# Designing a minibinder against a helical face of a DUF3293 protein

A lone arginine stood out on the helix that formed the binding site of this target, a DUF3293 domain-containing protein from Gammaproteobacteria. An isoleucine lay one turn before it, and most of the surface beyond it consisted of small residues, chiefly alanine and serine.

Target sequence: MAYSHDTDTPLAHAFAATIYRITMNPAVDLYVDHPGPATIIEWCRRVADVPGGWIITADNPGASAHSAIDNRSRGAALDAELASAGIPGLATRHIDPAGRWPDEYGQLIATGDTAFVQALAARFGQAAIVSVAPDQCRLVWLD

Starting 64-residue minibinder: SNAELVKELAEVFLELFDLYERVQDRKERRRRRGEDGSALDRVLLEILELMMEIIAEIIRALQQ

Computed backbone of the complex, before any changes:
């Protein structure tokens, strides 16, 4: 799936290169513009009866580097919101394979409530999130 | 400076303390309704661990 103008920005390129490593045993890697891994899709159906999920983070709002303490504090607040909403999640590690950014951390979450997820990510100052589906994982911009 | 670092760490600590209280209040409401609180318990532990790490950082900054 093609996003119009956003696929050529430096930020869009960074997202497209990112490895999203989901904490499972064994760990599962996910990529934007690739099919959602079968184990992840099956997990979403099992824990929440939804056909897919989302990857969301509180780290580095506005795509600006923040201290590790700030990011972990923001992550705790995100985890609190998800737990309060009863939304199941798996921890994720977001890896820049070029090594130009430090790792970010987030959650793969299973919910069908798209509006809630997009609003939550916007509250944490995120420019985009990742939708996870069997056919393709897609970058979703939060203008 | 160490004083500025300690101030910034203390501010994050206080924000986490406020978050801890809000999550605890949510957990108590769920328990009164007979609902499971285990996910909220895990978040409370996460917050406490981070607060303890911040205290350790403050102590290190004050010892320099």
């Amino acid at each position: 799936m093609a996003y119009s103008h956003d696929t050529d920005t430096p930020l869009a390129h960074a997202f497209a290169a990112t490895i999203y490593r989901i904490t499972m045993n064994p760990a599962v890697d996910l990529y934007v513009d690739h099919p959602g891994p079968a184990t992840i899709i099956e997990w979403c159906r099992r824990v929440a009866d939804v056909p897919g999920g989302w990857i969301i983070t509180a780290d580095n709002p506005g795509a600006s580097a923040h201290s590790a303490i700030d990011n972990r504090s923001r992550g705790a607040a995100l985890d609190a919101e998800l737990a309060s909403a009863g939304i199941p999640g798996l921890a994720t590690r977001h890896i820049d394979p070029a090594g130009r950014w430090p790792d970010e951390y987030g959650q793969l979450i299973a919910t069908g409530d798209t509006a809630f997820v997009q609003a939550l990510a916007a509250r944490f100052g995120q420019a985009a999130i990742v939708s996870v589906a069997p056919d393709q994982c897609r970058l979703v911009w939060l203008d | 400076s160490n004083a500025e670092l300690v101030k910034e760490l203390a501010e994050v600590f206080l924000e986490l303390f406020d978050l801890y209280e809000r999550v605890q209040d949510r957990k108590e409401r769920r328990r009164r309704r007979g609902e499971d609180g285990s996910a909220l318990d895990r978040v409370l532990l996460e917050i406490l661990e981070l607060m303890m790490e911040i205290i350790a950082e403050i102590i290190r900054a004050l010892q320099q």

All structures here were predicted, and every verdict on binding was computed from them rather than measured.

Residues numbered 67 or higher below belong to the target, and all others to the binder. At the start, the binder's first helix laid V12 against target I69, L16 against S73 and L19 against A76 and A77, while R26 hydrogen-bonded to S84. On the second helix, L40 met target A83, V43 met D79 and A80, and E46 lay against A76 and the like-charged D79. Further along, L50 covered target R72 and S73, E53 formed a salt bridge with R72, and I54 touched I69. Each mutant was made from, and compared with, the best design up to that point, called the working design.

## The surface from target A76 to S84

Our calculations indicated that L40A+E46R strongly disfavored complex formation. L40 had covered target A83, and E46 had rested on A76 and D79, but the mutant could not be placed reliably on the target. An arginine might have been expected to suit the negative D79. Any such benefit was apparently outweighed by its bulk, the nearby target R72 or the loss of the leucine.

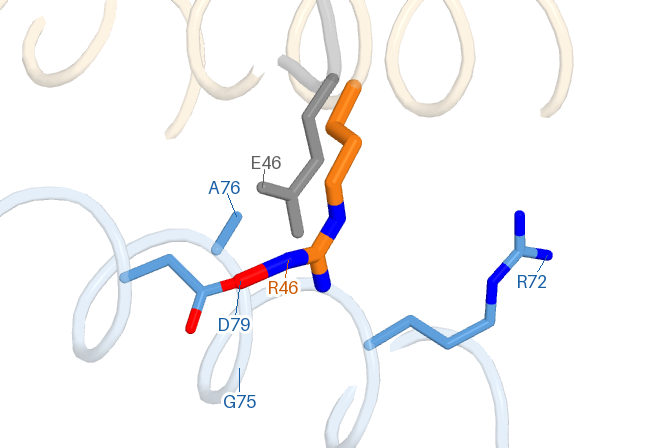
E46R beside target R72, G75, A76 and D79, with the old side chain in gray, the new one in orange and target residues in blue. Throughout, dashed lines are the polar contacts of just the one model drawn; some don't hold up in repeat predictions, and the text doesn't count them.

What R26N+V43K produced was much weaker predicted binding. R26 had hydrogen-bonded to target S84, V43 had fitted against D79 and A80, and no dependable complex emerged without them. Asparagine may have been too short, or lysine too long and charged for a close-fitting spot, but the two effects could not be separated.

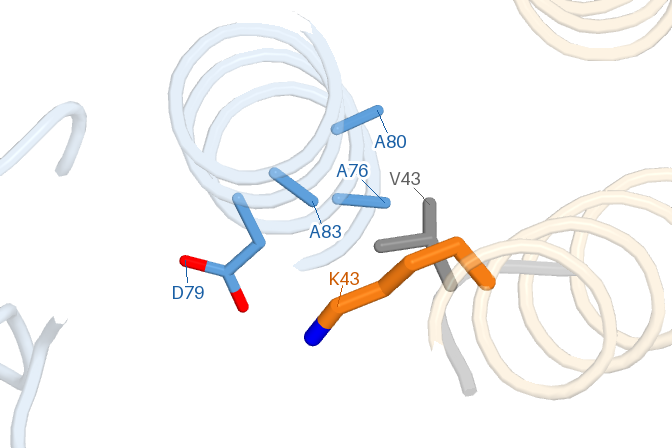
V43K with target A76, D79, A80 and A83.

## The second helix at target I69 and R72

The I54V mutant was compared with the working design, and its predicted binding was judged worse. Valine still lay against target I69, as isoleucine had. The loss of one carbon may have altered the fit, though the contacts did not explain the decline.

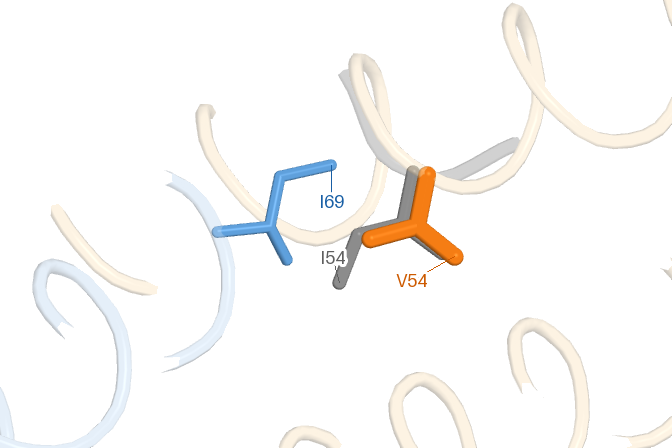
I54V next to target I69.

In this model, L50A appeared to leave the binder far worse at binding the target. Leucine had spanned target R72 and S73, whereas the alanine mutant had no trustworthy bound arrangement. A single methyl group probably offered too little nonpolar surface to the serine and the arginine's hydrocarbon stem.

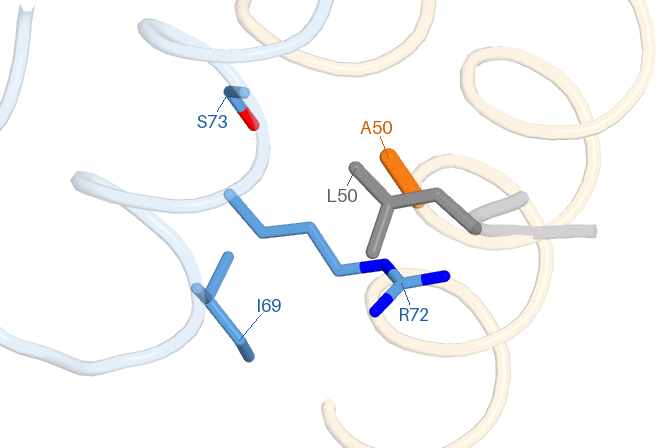
L50A with target I69, R72 and S73.

At the same position, L50V strengthened predicted binding and entered the working design. Valine kept the contacts with target R72 and S73. Elsewhere, E46 gained a hydrogen bond to the backbone of target A76 and E57 reached I69, although L19 lost contact with A76. Together with the alanine result, this suggested a preferred size: enough side chain to cover the surface, yet short enough to let the second helix settle.

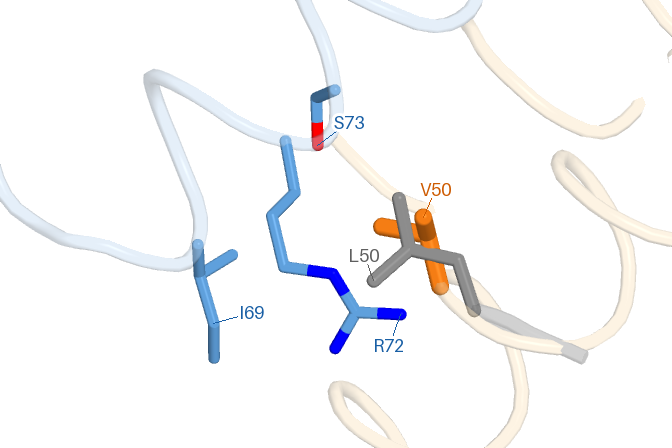
L50V with target I69, R72 and S73.

## Both helices along the target's face

The calculations showed L19Y+I54F to be strongly unfavorable for complex formation. L19 had rested on target A77 and I54 on I69, and with aromatic rings at both positions the binder found no convincing placement. A shallow helical face plausibly had no pocket for such rings, though either swap alone could have been responsible.

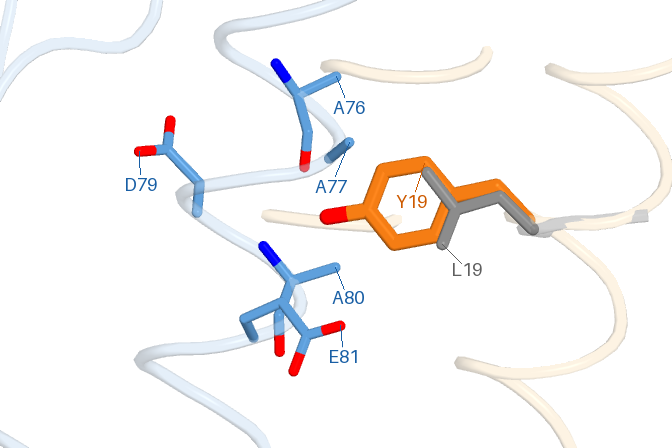
L19Y laid onto the earlier design's pose, with target A76, A77, D79, A80 and E81.

V43T+E46Q produced far weaker modelled binding. V43 had contacted target D79 and A80, and E46 had bonded to the A76 backbone, but the mutant's position was too uncertain to assign contacts. Both swaps roughly preserved shape, which pointed to chemistry, either a hydroxyl in place of a methyl or an amide in place of a carboxylate. Removing the like charge beside D79 was not enough to carry the pair.

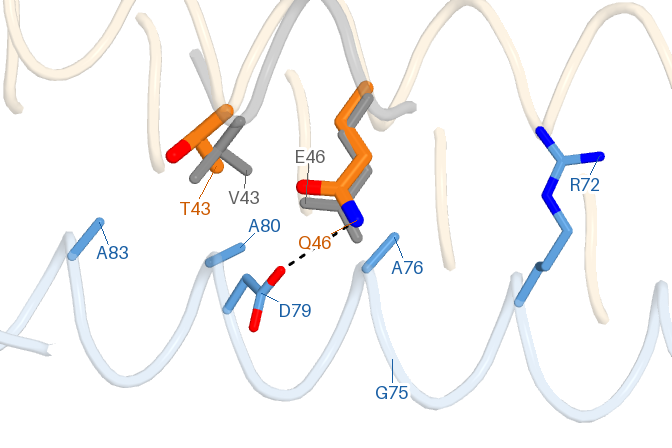
V43T+E46Q with target R72, G75, A76, D79, A80 and A83.

## The two ends of the site

Set against the working design, V12I+R26E was judged better in predicted binding, and both swaps were kept. V12 had by then only grazed target S73, and I12 brushed both D70 and S73. R26 had leaned on target S84, which E26 scarcely reached. These faint contacts did not account for the gain, and neither swap could be credited alone.

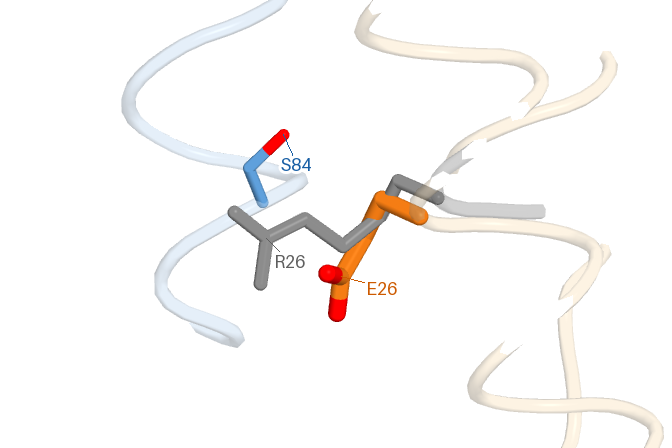
R26E near target S84.

In the model, L40H left the binder about as good at binding as before, and it was not adopted. Histidine lay on target A83 just as leucine had, and L19 regained contact with A76. This edge position seemed able to accept a polar ring that still covered the alanine.

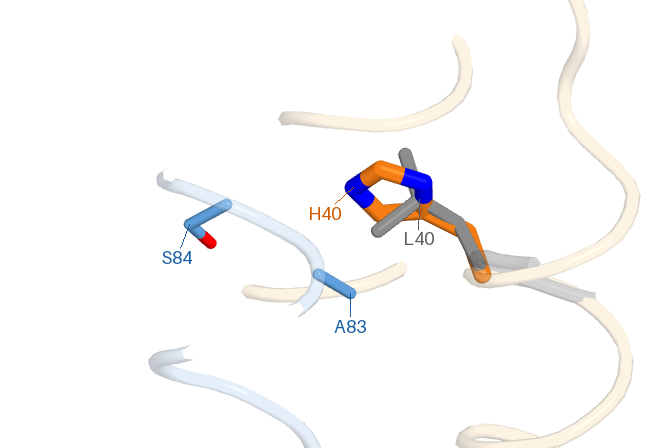
L40H with target A83 and S84.

## The alanine stretch around target D79

In the middle of the second helix, E46N+I47W greatly weakened predicted binding. E46 had supplied the hydrogen bond to the target A76 backbone, I47 had only skimmed that residue, and the mutant gave no reliable complex. The shorter asparagine may have fallen short of the backbone, or tryptophan may have wedged the surfaces apart.

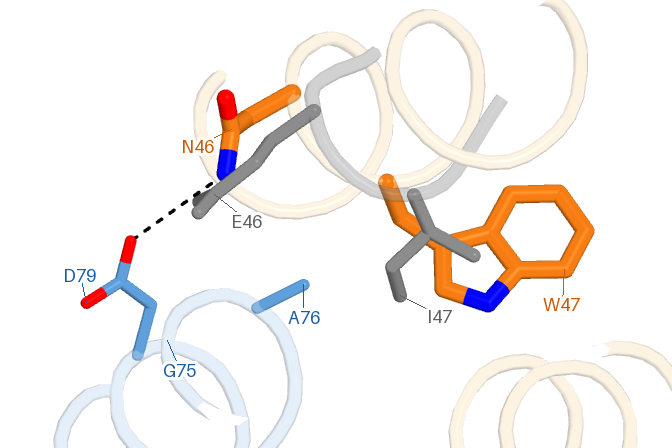
E46N+I47W with target G75, A76 and D79.

Our calculations indicated that V23A+V43I heavily disfavored the complex. A23 lost the slight touch that V23 had made on target A80, while I43 still met D79 and A80. The losses reached further, as L9 left target I69, L40 left A83 and E46 gave up its backbone hydrogen bond, although L19 gained A76. Extra bulk at position 43 could have shifted the binder, but a contribution from V23A could not be excluded.

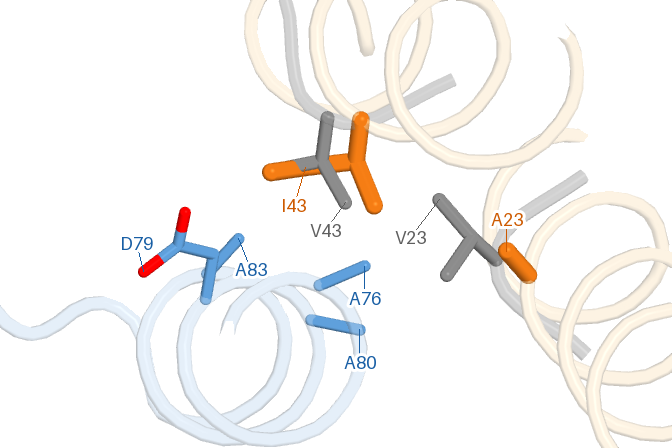
V23A+V43I with target A76, D79, A80 and A83.

What A39F produced was much weaker computed binding. Alanine had hardly reached target A83, and phenylalanine made full contact with it, but a hydrogen bond from binder R30 to the A83 backbone disappeared. The ring probably disturbed this end of the interface by more than its new contact was worth.

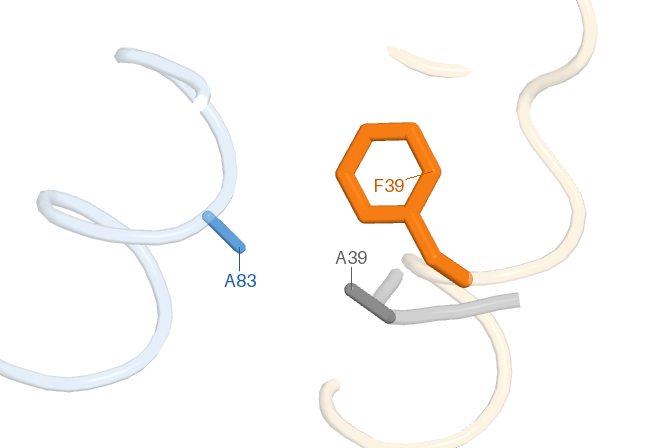
A39F next to target A83.

The E46M mutant was judged far worse than the working design in predicted binding. Methionine lay against target G75 and A76, giving up both the contact with D79 and the hydrogen bond to the A76 backbone. This isolated swap suggested that glutamate's polar interactions outweighed any repulsion from the neighboring aspartate.

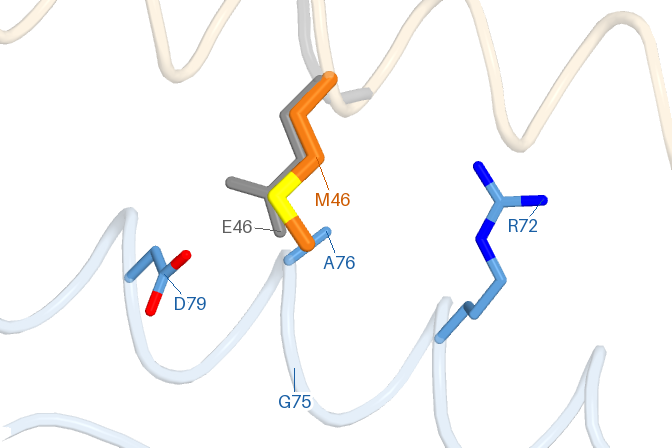
E46M with target R72, G75, A76 and D79.

## The rim around target I69

In this model, I12H+E57R appeared to make the binder much worse at binding. H12 pressed against target I69 and D70 more fully than I12 had, while R57 kept only a trace of E57's contact with I69. Toward the center, V50 lost target S73 and L19 traded A80 for A76. The added contact at the rim may have come at the expense of the central fit.

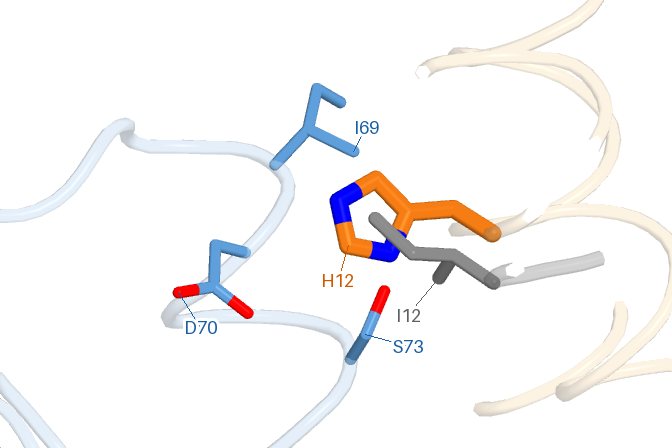
I12H with target I69, D70 and S73.

On the second helix, I54A strengthened predicted binding and was carried forward. Alanine still touched target I69, and V50 now reached it too. I12 settled onto target D70 and L19 onto A76, while L9 lost I69. A closer approach was plausible, but smaller was not simply better, since valine had fared worse here. That earlier mutant still carried L50, V12 and R26, so the preference may have depended on the surrounding residues.

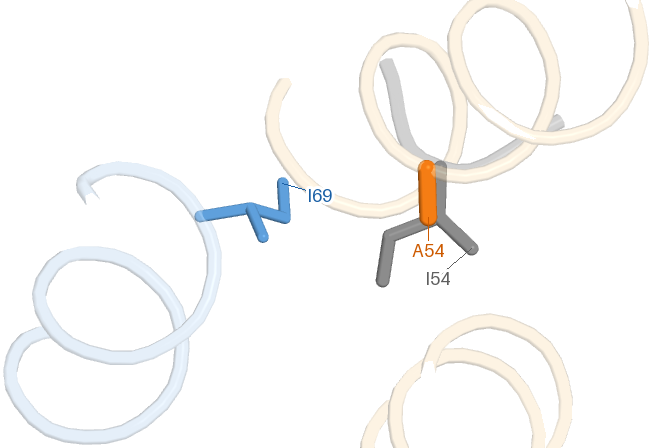
I54A next to target I69.

By our calculations, L5R was about neutral toward complex formation, and the working design kept its leucine. L5 had made no consistent contact, and arginine only brushed target S67 and I69. The position was probably too peripheral to matter much.

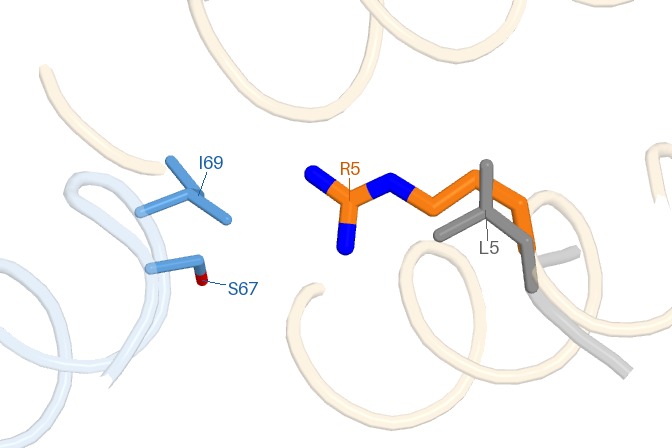
L5R near target S67 and I69.

## Target A83 and the turns leading to it

L40F+E57T produced essentially unaltered predicted binding and was not kept. F40 extended leucine's contact with target A83 to include S84, and T57 remained as marginal to I69 as E57 had been. L9 regained target I69, but V50 and A54 lost it, and R30 lost its hydrogen bond to the A83 backbone. The gains and losses may have cancelled.

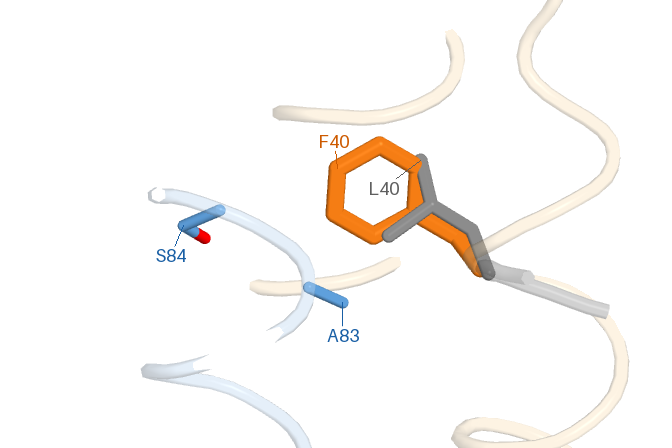
L40F with target A83 and S84.

Compared with the working design, the E46P mutant had worse predicted binding. Proline made no lasting contact, forfeiting glutamate's hydrogen bond and its fit against target A76 and D79. L19 also left A76, V50 left I69, and R30 lost its bond to A83. Proline's tendency to distort a helix may have added to the cost of removing glutamate.

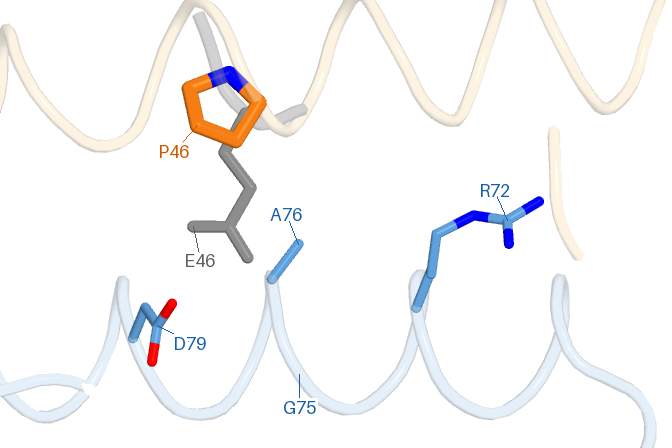
E46P with target R72, G75, A76 and D79.

In the model, R30L+L40H appeared to leave the binder better at binding, and both swaps were retained. R30 had hydrogen-bonded to the backbone of target A83 and S84, whereas L30 had no regular contact, and H40 took over leucine's place on A83. Meanwhile E26 settled against target S84 and hydrogen-bonded to it, and L9 returned to I69. Removing the arginine may have freed E26 for the serine. L40H alone had been neutral, but in an earlier working design, so the gain could not be firmly assigned to R30L.

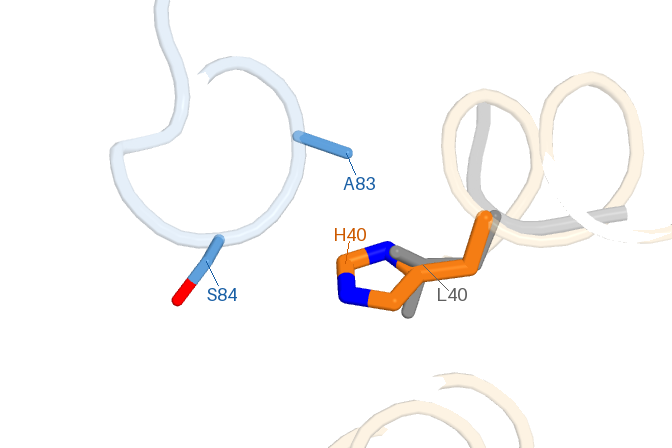
L40H beside target A83 and S84.

## The whole interface

The best design overall carried V12I+R26E+R30L+L40H+L50V+I54A. Its predicted binding was far better than that of the starting design, and its interface was modelled with confidence.

Final sequence: SNAELVKELAEIFLELFDLYERVQDEKERLRRRGEDGSAHDRVLLEILEVMMEAIAEIIRALQQ

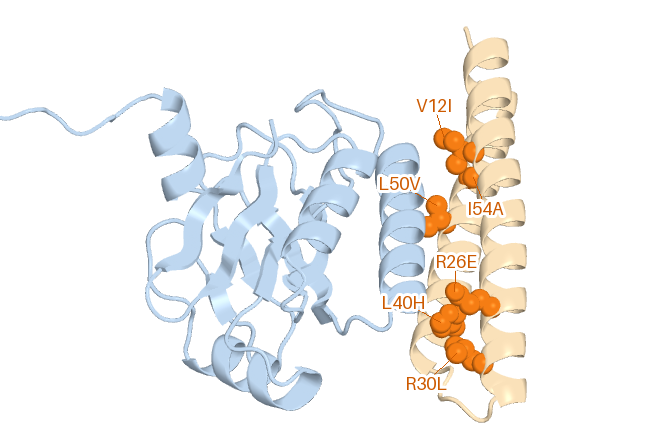
The whole final complex, with the target in pale blue, the binder in pale orange and the side chains that differ from the start as orange spheres.

The predictions favored a close fit of modest aliphatic side chains along the target helix. On the binder's first helix, L9, I12 and L16 met target I69, D70 and S73 respectively, and L19 covered A76, A77 and A80. On the second, valine was preferred at position 50, against R72 and S73, and in that setting alanine improved on isoleucine at 54. Every mutant that replaced V43, over D79 and A80, fared far worse, though each carried a second swap.

Three binder glutamates supplied the polar contacts. E46 bonded to the target A76 backbone, E26 bonded to S84, and E53 formed the salt bridge with R72. E46 had the strongest support, since every mutant lacking it was predicted to bind worse despite its nearness to D79. E53, like L9 and L16, was never varied, so the case for it rested on the structures alone. There was more latitude at position 5, and at position 40, where leucine, histidine and phenylalanine all covered A83.

The predictions argued against trimming position 50 to alanine, replacing E46 to relieve an apparent charge clash, and placing phenylalanine at 39. With the lesser certainty of paired swaps, they also disfavored aromatic rings at 19, 47 and 54, and polar or larger residues at 43. On this shallow surface, a new contact at the swapped residue was a poor guide unless the fit along both binder helices was considered with it.